Scientist: The target is the Trk system potassium uptake protein TrkA from Sedimentibacter, possibly one domain of it: MKILLVGGHTKLSYLAKLLKSSGHDVTIVNADKQLCEMLSDSHEVFAICGDGTKSSVLESANAAKMDAVIALTGNDASNLIICEISKKQFNIKTTLSIVNNPQNINMFKELGVDKCISAIQIFADFIEQM

The starting binder is a nanobody: EVQLVESGGGLVQPGGSLRLSCAASGLTFISTAPIHWVRRAPGKGEELVARINAYQGTTYYADSVKGRFTISADISKNTAYLQMNSLRVEDTAVYYCARAIIKFDSGRPTETPYHWGQGTLVTVSS

Folding the sequences together gives this model.
Amino acid sequence: MKILLVGGHTKLSYLAKLLKSSGHDVTIVNADKQLCEMLSDSHEVFAICGDGTKSSVLESANAAKMDAVIALTGNDASNLIICEISKKQFNIKTTLSIVNNPQNINMFKELGVDKCISAIQIFADFIEQM
Amino acid sequence: EVQLVESGGGLVQPGGSLRLSCAASGLTFISTAPIHWVRRAPGKGEELVARINAYQGTTYYADSVKGRFTISADISKNTAYLQMNSLRVEDTAVYYCARAIIKFDSGRPTETPYHWGQGTLVTVSS
Repeated sequence: MKILLVGGHTKLSYLAKLLKSSGHDVTIVNADKQLCEMLSDSHEVFAICGDGTKSSVLESANAAKMDAVIALTGNDASNLIICEISKKQFNIKTTLSIVNNPQNINMFKELGVDKCISAIQIFADFIEQM
Repeated sequence: EVQLVESGGGLVQPGGSLRLSCAASGLTFISTAPIHWVRRAPGKGEELVARINAYQGTTYYADSVKGRFTISADISKNTAYLQMNSLRVEDTAVYYCARAIIKFDSGRPTETPYHWGQGTLVTVSS
């Protein structure tokens, strides 16, 4: 699959590496120029430094050719915008996102994000089930 | 560590041809960023001659070389090339390859070189 990763922190290298090892093509959009340079230099991924909530940035990353997008910013509103633009403007079939505030999980689902994950909610659920 | 090594420069007569190579080494792949060829002629500033973005499948050529120069990449050899045909005296310069990052500022993309080779001299004279 062709997968677009938007936002995230320095540990994105692990996600990019896992996806590459499974035979996927990975492209990165991230606002941090040094992170983009590092990932491009060391992980066989193409990187664009920019704001992923802007359609021009996603277009330059070949969003229209992507099979999936994963929104990984620390801002839930930005993640919703990224997923909405990806699905509606670029016809990306699969949108995934982290959810930083677990209370927003149902909103992400209602707005058509295909899969969303809150690490906080997952840990809370694990404790509840013990 | 990223290293870019240019080669293929030399002395050639007007109308001749040369092929420049830009070999990337270390952990860096030629296909994961735009590659620029930039030249610096005596007494002149830097001129972007050509660039290739193998990811987007796009190229750019300066008007001064369009139709005469061809940029390409061989991913299996981790090398970019600049084929220079119909060379003219004004093509005399040190040619550098560079690896660039695409960055959006105020909605406009720019490509900013962040790794440079040491350069290779091309001299075109009778």

Where do they meet?

Colleague: Numbering each chain sequentially, rather than by antibody convention, CDR3 pairs its backbone with the target strand at Cys49. CDR1 and CDR3 both grip the target helix carrying Ser40 and Asp41, while CDR2 lies against target Phe46. All structures and binding effects here are computed from modelled interfaces, not measured. Each mutant is made from the incumbent, the best design so far, and replaces it only by ranking higher.

Scientist: Binder Thr28 hydrogen-bonds to the backbone of target Asp41. What is the impact of p.Thr28Ala?

Colleague: Predicted binding strength is about the same. Alanine only grazes Asp41, so that bond seems dispensable.

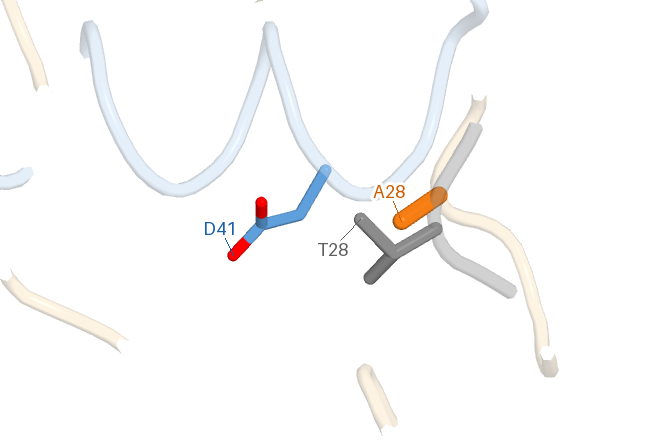
The p.Thr28Ala site beside target Asp41, with the old side chain gray, the new one orange and target residues blue. Each close-up shows one of several predicted models, with close polar atoms joined by dashes; the text follows the consensus of the predictions, so the two can differ.

Scientist: Binder Phe104 rests against target Ile48, Ser56, Val57 and Ser60, and pairs backbones with Cys49. Verdict on p.Phe104Val?

Colleague: Neutral, as modelled. Valine keeps the backbone bond and the Val57 contact, suggesting the ring is unnecessary.

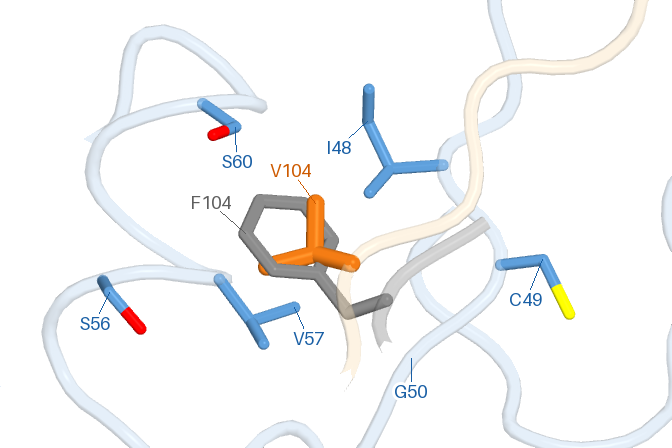
The p.Phe104Val site with target Ile48, Cys49, Ser56, Val57 and Ser60.

Scientist: In CDR3, Lys103 contacts target Lys33 and Cys49, and Gly107 brushes target Ser56. Would you expect p.Lys103Met/p.Gly107Glu to loosen the hold?

Colleague: No, the predicted hold is essentially unchanged. Methionine keeps both partners, and the glutamate finds no lasting one.

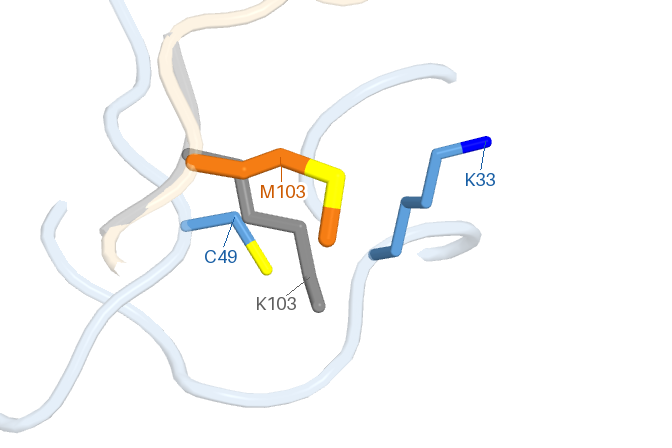
The p.Lys103Met site with target Lys33 and Cys49.

Scientist: Tyr114 in CDR3 lies against target Glu37 and Asp41, hydrogen-bonding to the latter. What does p.Tyr114His do?

Colleague: Computed binding strength is unaffected. Histidine still touches Glu37 and bonds to Asp41, which may be all this position needs.

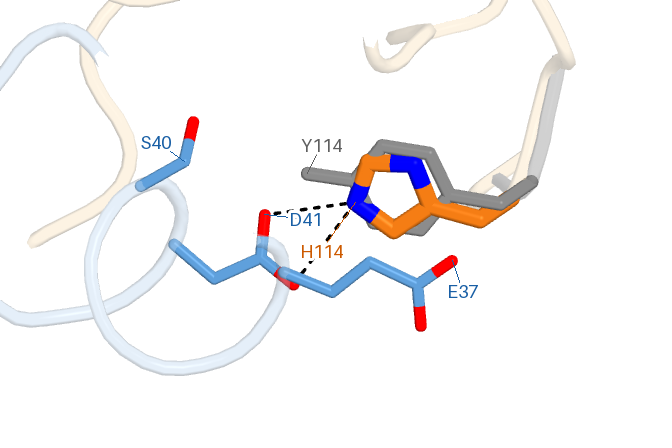
The p.Tyr114His site with target Glu37, Ser40 and Asp41.

Scientist: Back to binder Lys103, against target Lys33 and Cys49. Verdict on p.Lys103Met alone?

Colleague: Detrimental, by prediction. Methionine retains those contacts, but binder Ile101 loses target Lys33 and Glu37, and binder Asn53 loses target Phe46. Binder Glu107 apparently offset the cost earlier, though it makes no contact that explains how.

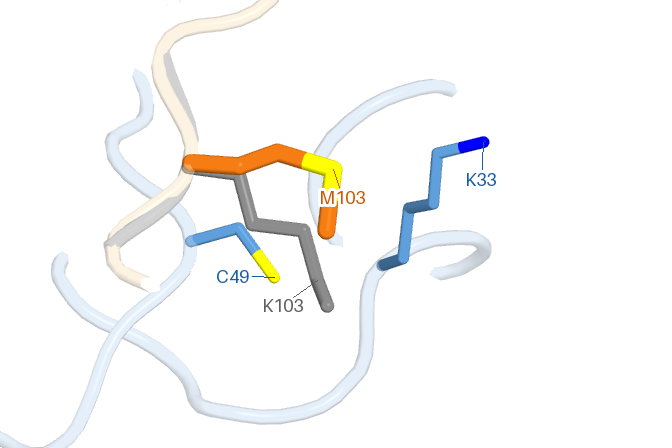
The single mutation p.Lys103Met beside target Lys33 and Cys49.

Scientist: Binder Ile101 nestles against target Lys33, Cys36 and Glu37, while binder Gly107 skims target Ser56. Would p.Ile101Phe/p.Gly107Ser loosen the hold?

Colleague: Yes, the predicted hold loosens greatly, and no reliable pose emerges. A ring might crowd the helix, or the loop might need glycine's flexibility, but the pair cannot separate these.

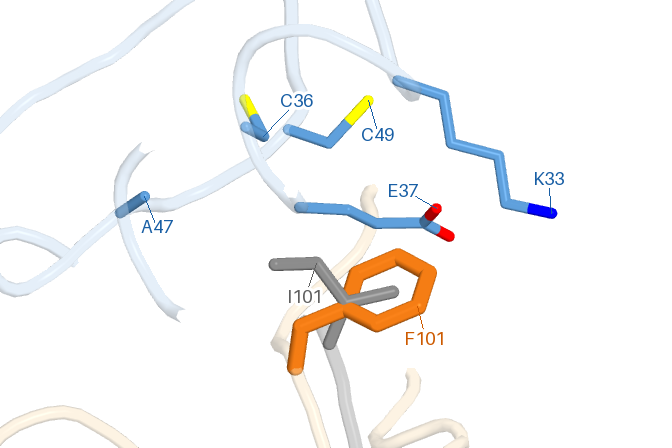
The p.Ile101Phe site with target Lys33, Cys36 and Glu37.

Scientist: Pro34 in CDR1 sits on target Phe46. What is the impact of p.Pro34Trp?

Colleague: Predicted binding strength drops sharply, and the binder cannot be placed with confidence. Tryptophan is probably too large for a space that suits compact, rigid proline.

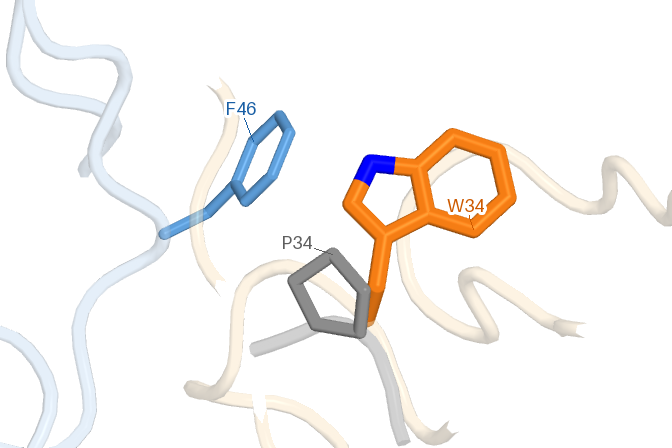
The p.Pro34Trp site with target Phe46.

Scientist: Binder Ala33 grazes target Ser40 and Phe46. Tyr55 in CDR2 contacts target Thr27, Phe46 and Asn62, hydrogen-bonding to Thr27 and the Ala61 backbone. Verdict on p.Ala33His/p.Tyr55Ile?

Colleague: Strongly detrimental in the predictions, with no trustworthy arrangement. Crowding by histidine, loss of tyrosine's interactions, or both could be responsible.

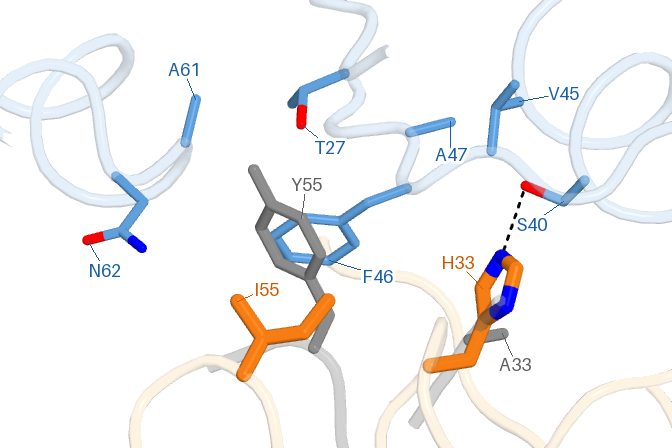
The p.Ala33His/p.Tyr55Ile sites with target Thr27, Ser40, Phe46 and Asn62.

Scientist: Would p.Tyr55Asp alone, removing that ring from target Phe46 and Thr27, loosen the hold?

Colleague: Yes, the expected hold is far weaker, and the pose is again uncertain. Short, charged aspartate likely can neither cover Phe46 nor reach tyrosine's hydrogen-bond partners.

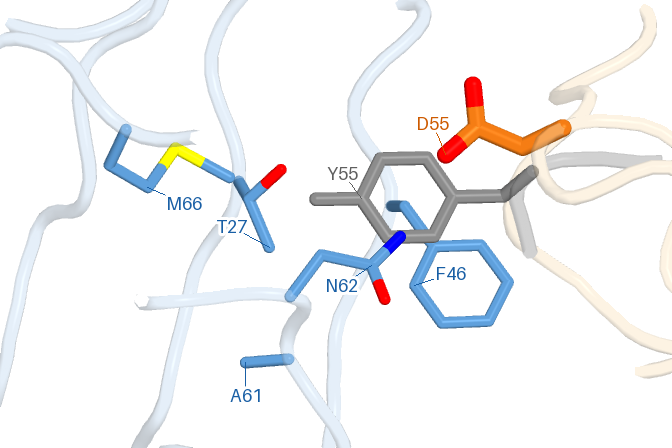
The p.Tyr55Asp mutant laid onto the earlier pose, with target Thr27, Phe46, Ala61 and Asn62.

Scientist: Phe29 in CDR1 leans on target Glu44. How does p.Phe29Ser affect binding?

Colleague: Predicted strength increases, making this the incumbent. Serine has no steady partner, while binder Tyr55 gains packing against target Ala61. A large hydrophobic ring may be poorly suited beside charged Glu44.

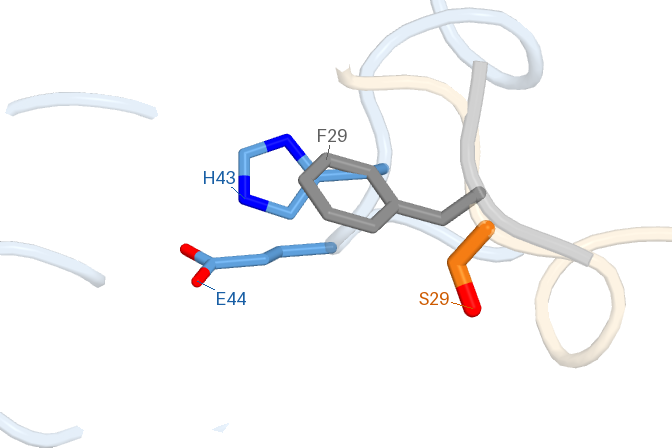
The p.Phe29Ser site with target His43 and Glu44.

Scientist: Asn53 in CDR2 now only brushes target Phe46, and His115 in CDR3 hydrogen-bonds to target Asp41. Verdict on p.Asn53Thr/p.His115Asn?

Colleague: Detrimental, as computed. Threonine settles against Phe46, but the new asparagine lets go of Asp41, and binder Tyr55 loses its packing with target Thr27 and its contacts with Ala61. Those losses probably outweigh the gain, though neither mutation can be singled out.

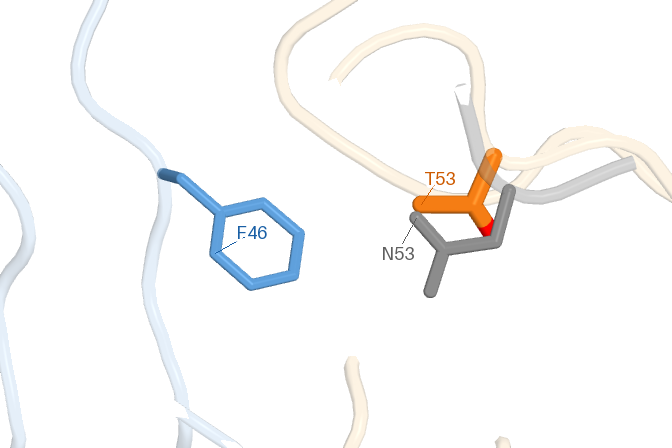
The p.Asn53Thr site with target Phe46.

Scientist: Binder Lys103 still touches target Lys33 and Cys49. Would p.Lys103Thr loosen the hold?

Colleague: No, it is predicted to tighten it, and joins the incumbent. Threonine keeps both partners. Binder Leu27 now touches target Asp41, and binder Thr28 pairs backbones with Asp41 and meets target Ser42, although binder Phe104 loses its Cys49 bond. Removing a positive charge near Lys33 cannot be the whole reason, since methionine does that too. Threonine's short, branched shape may suit the strand-like loop.

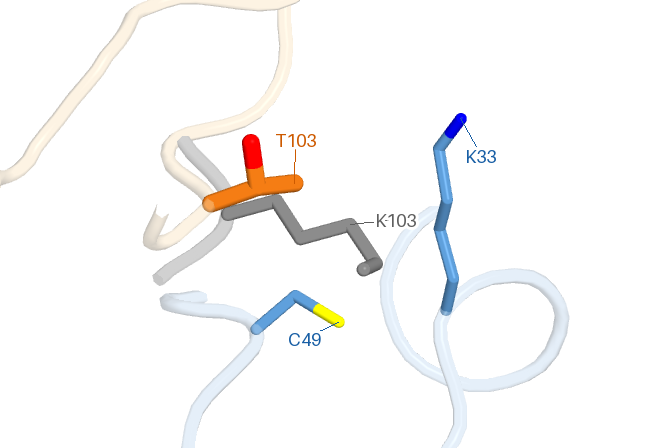
The p.Lys103Thr site with target Lys33 and Cys49.

Scientist: Gly26 in CDR1 scarcely reaches target Asp41, and Thr112 in CDR3 grazes target Lys33. What is the impact of p.Gly26Arg/p.Thr112Glu?

Colleague: Modelled binding strength decreases. Glutamate forms a salt bridge with Lys33, but arginine finds no stable partner, and the newly gained CDR1 contacts disappear. That may cost more than the bridge returns.

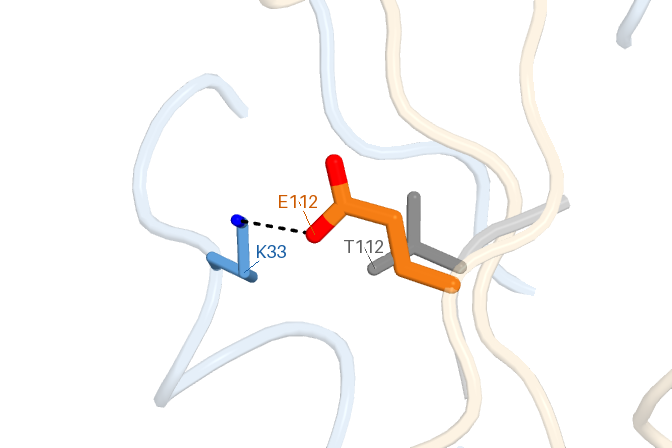
The p.Thr112Glu site with target Lys33.

Scientist: Binder Ser29 lightly touches target Glu44. Verdict on p.Ser29Tyr?

Colleague: Predicted to be detrimental. Tyrosine lies against Glu44, but binder Thr28 loses target Ser42. As with phenylalanine, a ring here seems to suit CDR1 less well than serine.

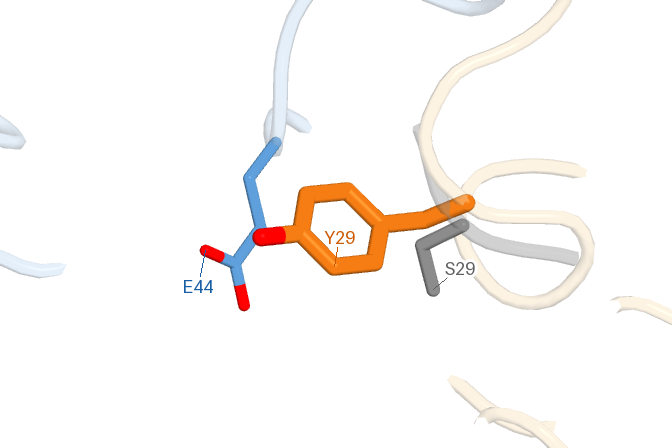
The p.Ser29Tyr site with target Glu44.

Scientist: Binder Ile101 now contacts target Cys36 and Ala47, and binder Thr103 contacts target Lys33 and Cys49. Would p.Ile101Met/p.Thr103Leu loosen the hold?

Colleague: Yes, greatly, by prediction. Methionine adds target Glu37 and binder Phe104 regains its backbone bond, but leucine loses Lys33, and CDR1 gives up its recent gains at target Asp41 and Ser42. Both mutations remove beta-branching, which may help keep CDR3 extended.

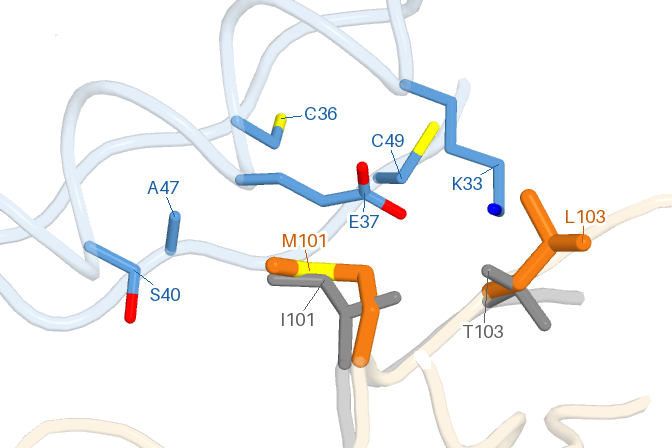
The p.Ile101Met/p.Thr103Leu sites with target Lys33, Cys36, Glu37, Ala47 and Cys49.

Scientist: Binder Tyr114 touches target Glu37 and hydrogen-bonds to Asp41. What does p.Tyr114Phe do?

Colleague: Computed binding strength falls steeply. The ring still touches both residues, but the hydrogen bond goes with the hydroxyl. Histidine kept that bond and was tolerated in the starting design, so Asp41 appears to need a polar partner here.

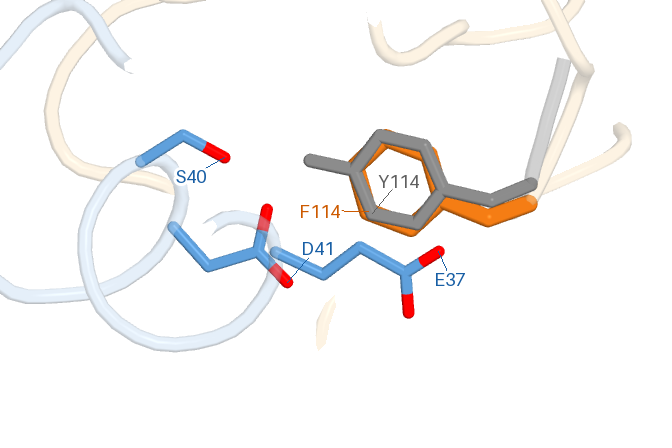
The p.Tyr114Phe site with target Glu37, Ser40 and Asp41.

Scientist: Binder Thr28 now bonds to the backbones of target Asp41 and Glu44 and touches Ser42. Binder Phe104 rests on target Ile48, Ser56 and Val57. Verdict on p.Thr28Ala/p.Phe104Val?

Colleague: Beneficial, as modelled, so both are carried forward. Alanine keeps the backbone pairing with Asp41 and touches target Ser42 and His43. Valine keeps Val57 and restores the bond to target Cys49. Binder Tyr55 gains a bond to target Asp25 while losing several earlier contacts. Each mutation was neutral in the starting design, so the benefit may depend on their combination or on the intervening changes.

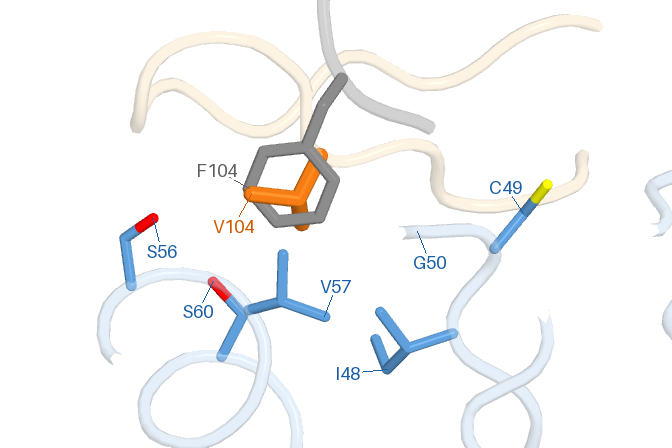
The p.Phe104Val site with target Ile48, Cys49, Ser56 and Val57.

Scientist: Arg99 in CDR3 hydrogen-bonds to target Ser40 and forms a salt bridge with Asp41. Would p.Arg99Gln loosen the hold?

Colleague: Yes, the predicted hold is much looser. Glutamine makes no lasting contact, the pose shifts, and binder Leu27 and Ala28 lose contacts with the helix. Arginine's reach and charge probably anchor this region.

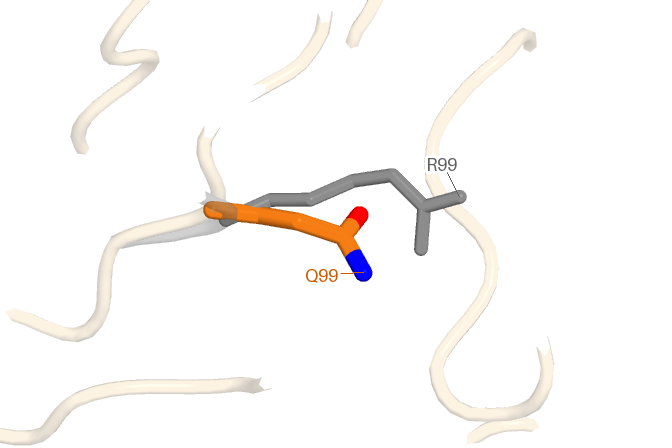
The p.Arg99Gln site, with the old binder laid onto the new pose.

Scientist: Which design ranks best overall?

Colleague: The incumbent carrying p.Thr28Ala/p.Phe29Ser/p.Lys103Thr/p.Phe104Val has a confidently predicted interface and ranks far above the start: EVQLVESGGGLVQPGGSLRLSCAASGLASISTAPIHWVRRAPGKGEELVARINAYQGTTYYADSVKGRFTISADISKNTAYLQMNSLRVEDTAVYYCARAIITVDSGRPTETPYHWGQGTLVTVSS

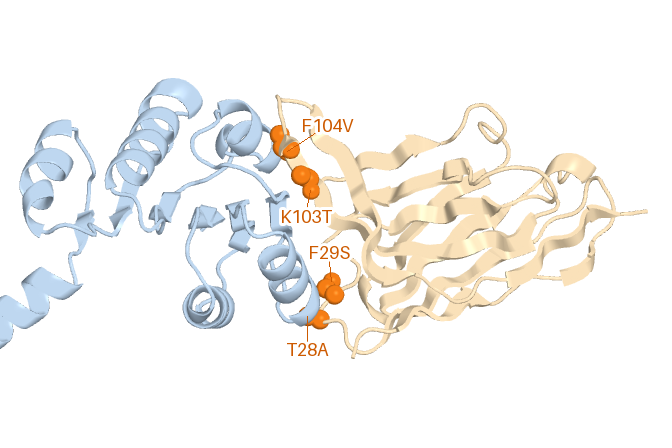
The whole final complex, with the target pale blue, the binder pale orange and side chains differing from the start as orange spheres.

Scientist: So what does this target want from a binder?

Colleague: The predictions favor a polar grip on target Ser40 and Asp41. That means binder Arg99 and a hydrogen-bonding ring, tyrosine or histidine, at 114, with binder Thr32 and His115 adding bonds. Over target Phe46, they favor keeping binder Tyr55, which offers both a ring and a hydroxyl.

Along the target strand, binder Ile102 and Val104 pair backbones with target Cys49, in a stretch where the best design is beta-branched from 101 to 104. In CDR1, the predictions favor small Ser29, with Ala28 accompanying Val104.

They disfavor aromatic rings at binder position 29, tryptophan at 34, aspartate at 55, methionine alone at 103, and removing the polar bonds at 99 or 114. An added contact, even a salt bridge, may not pay if existing ones slip.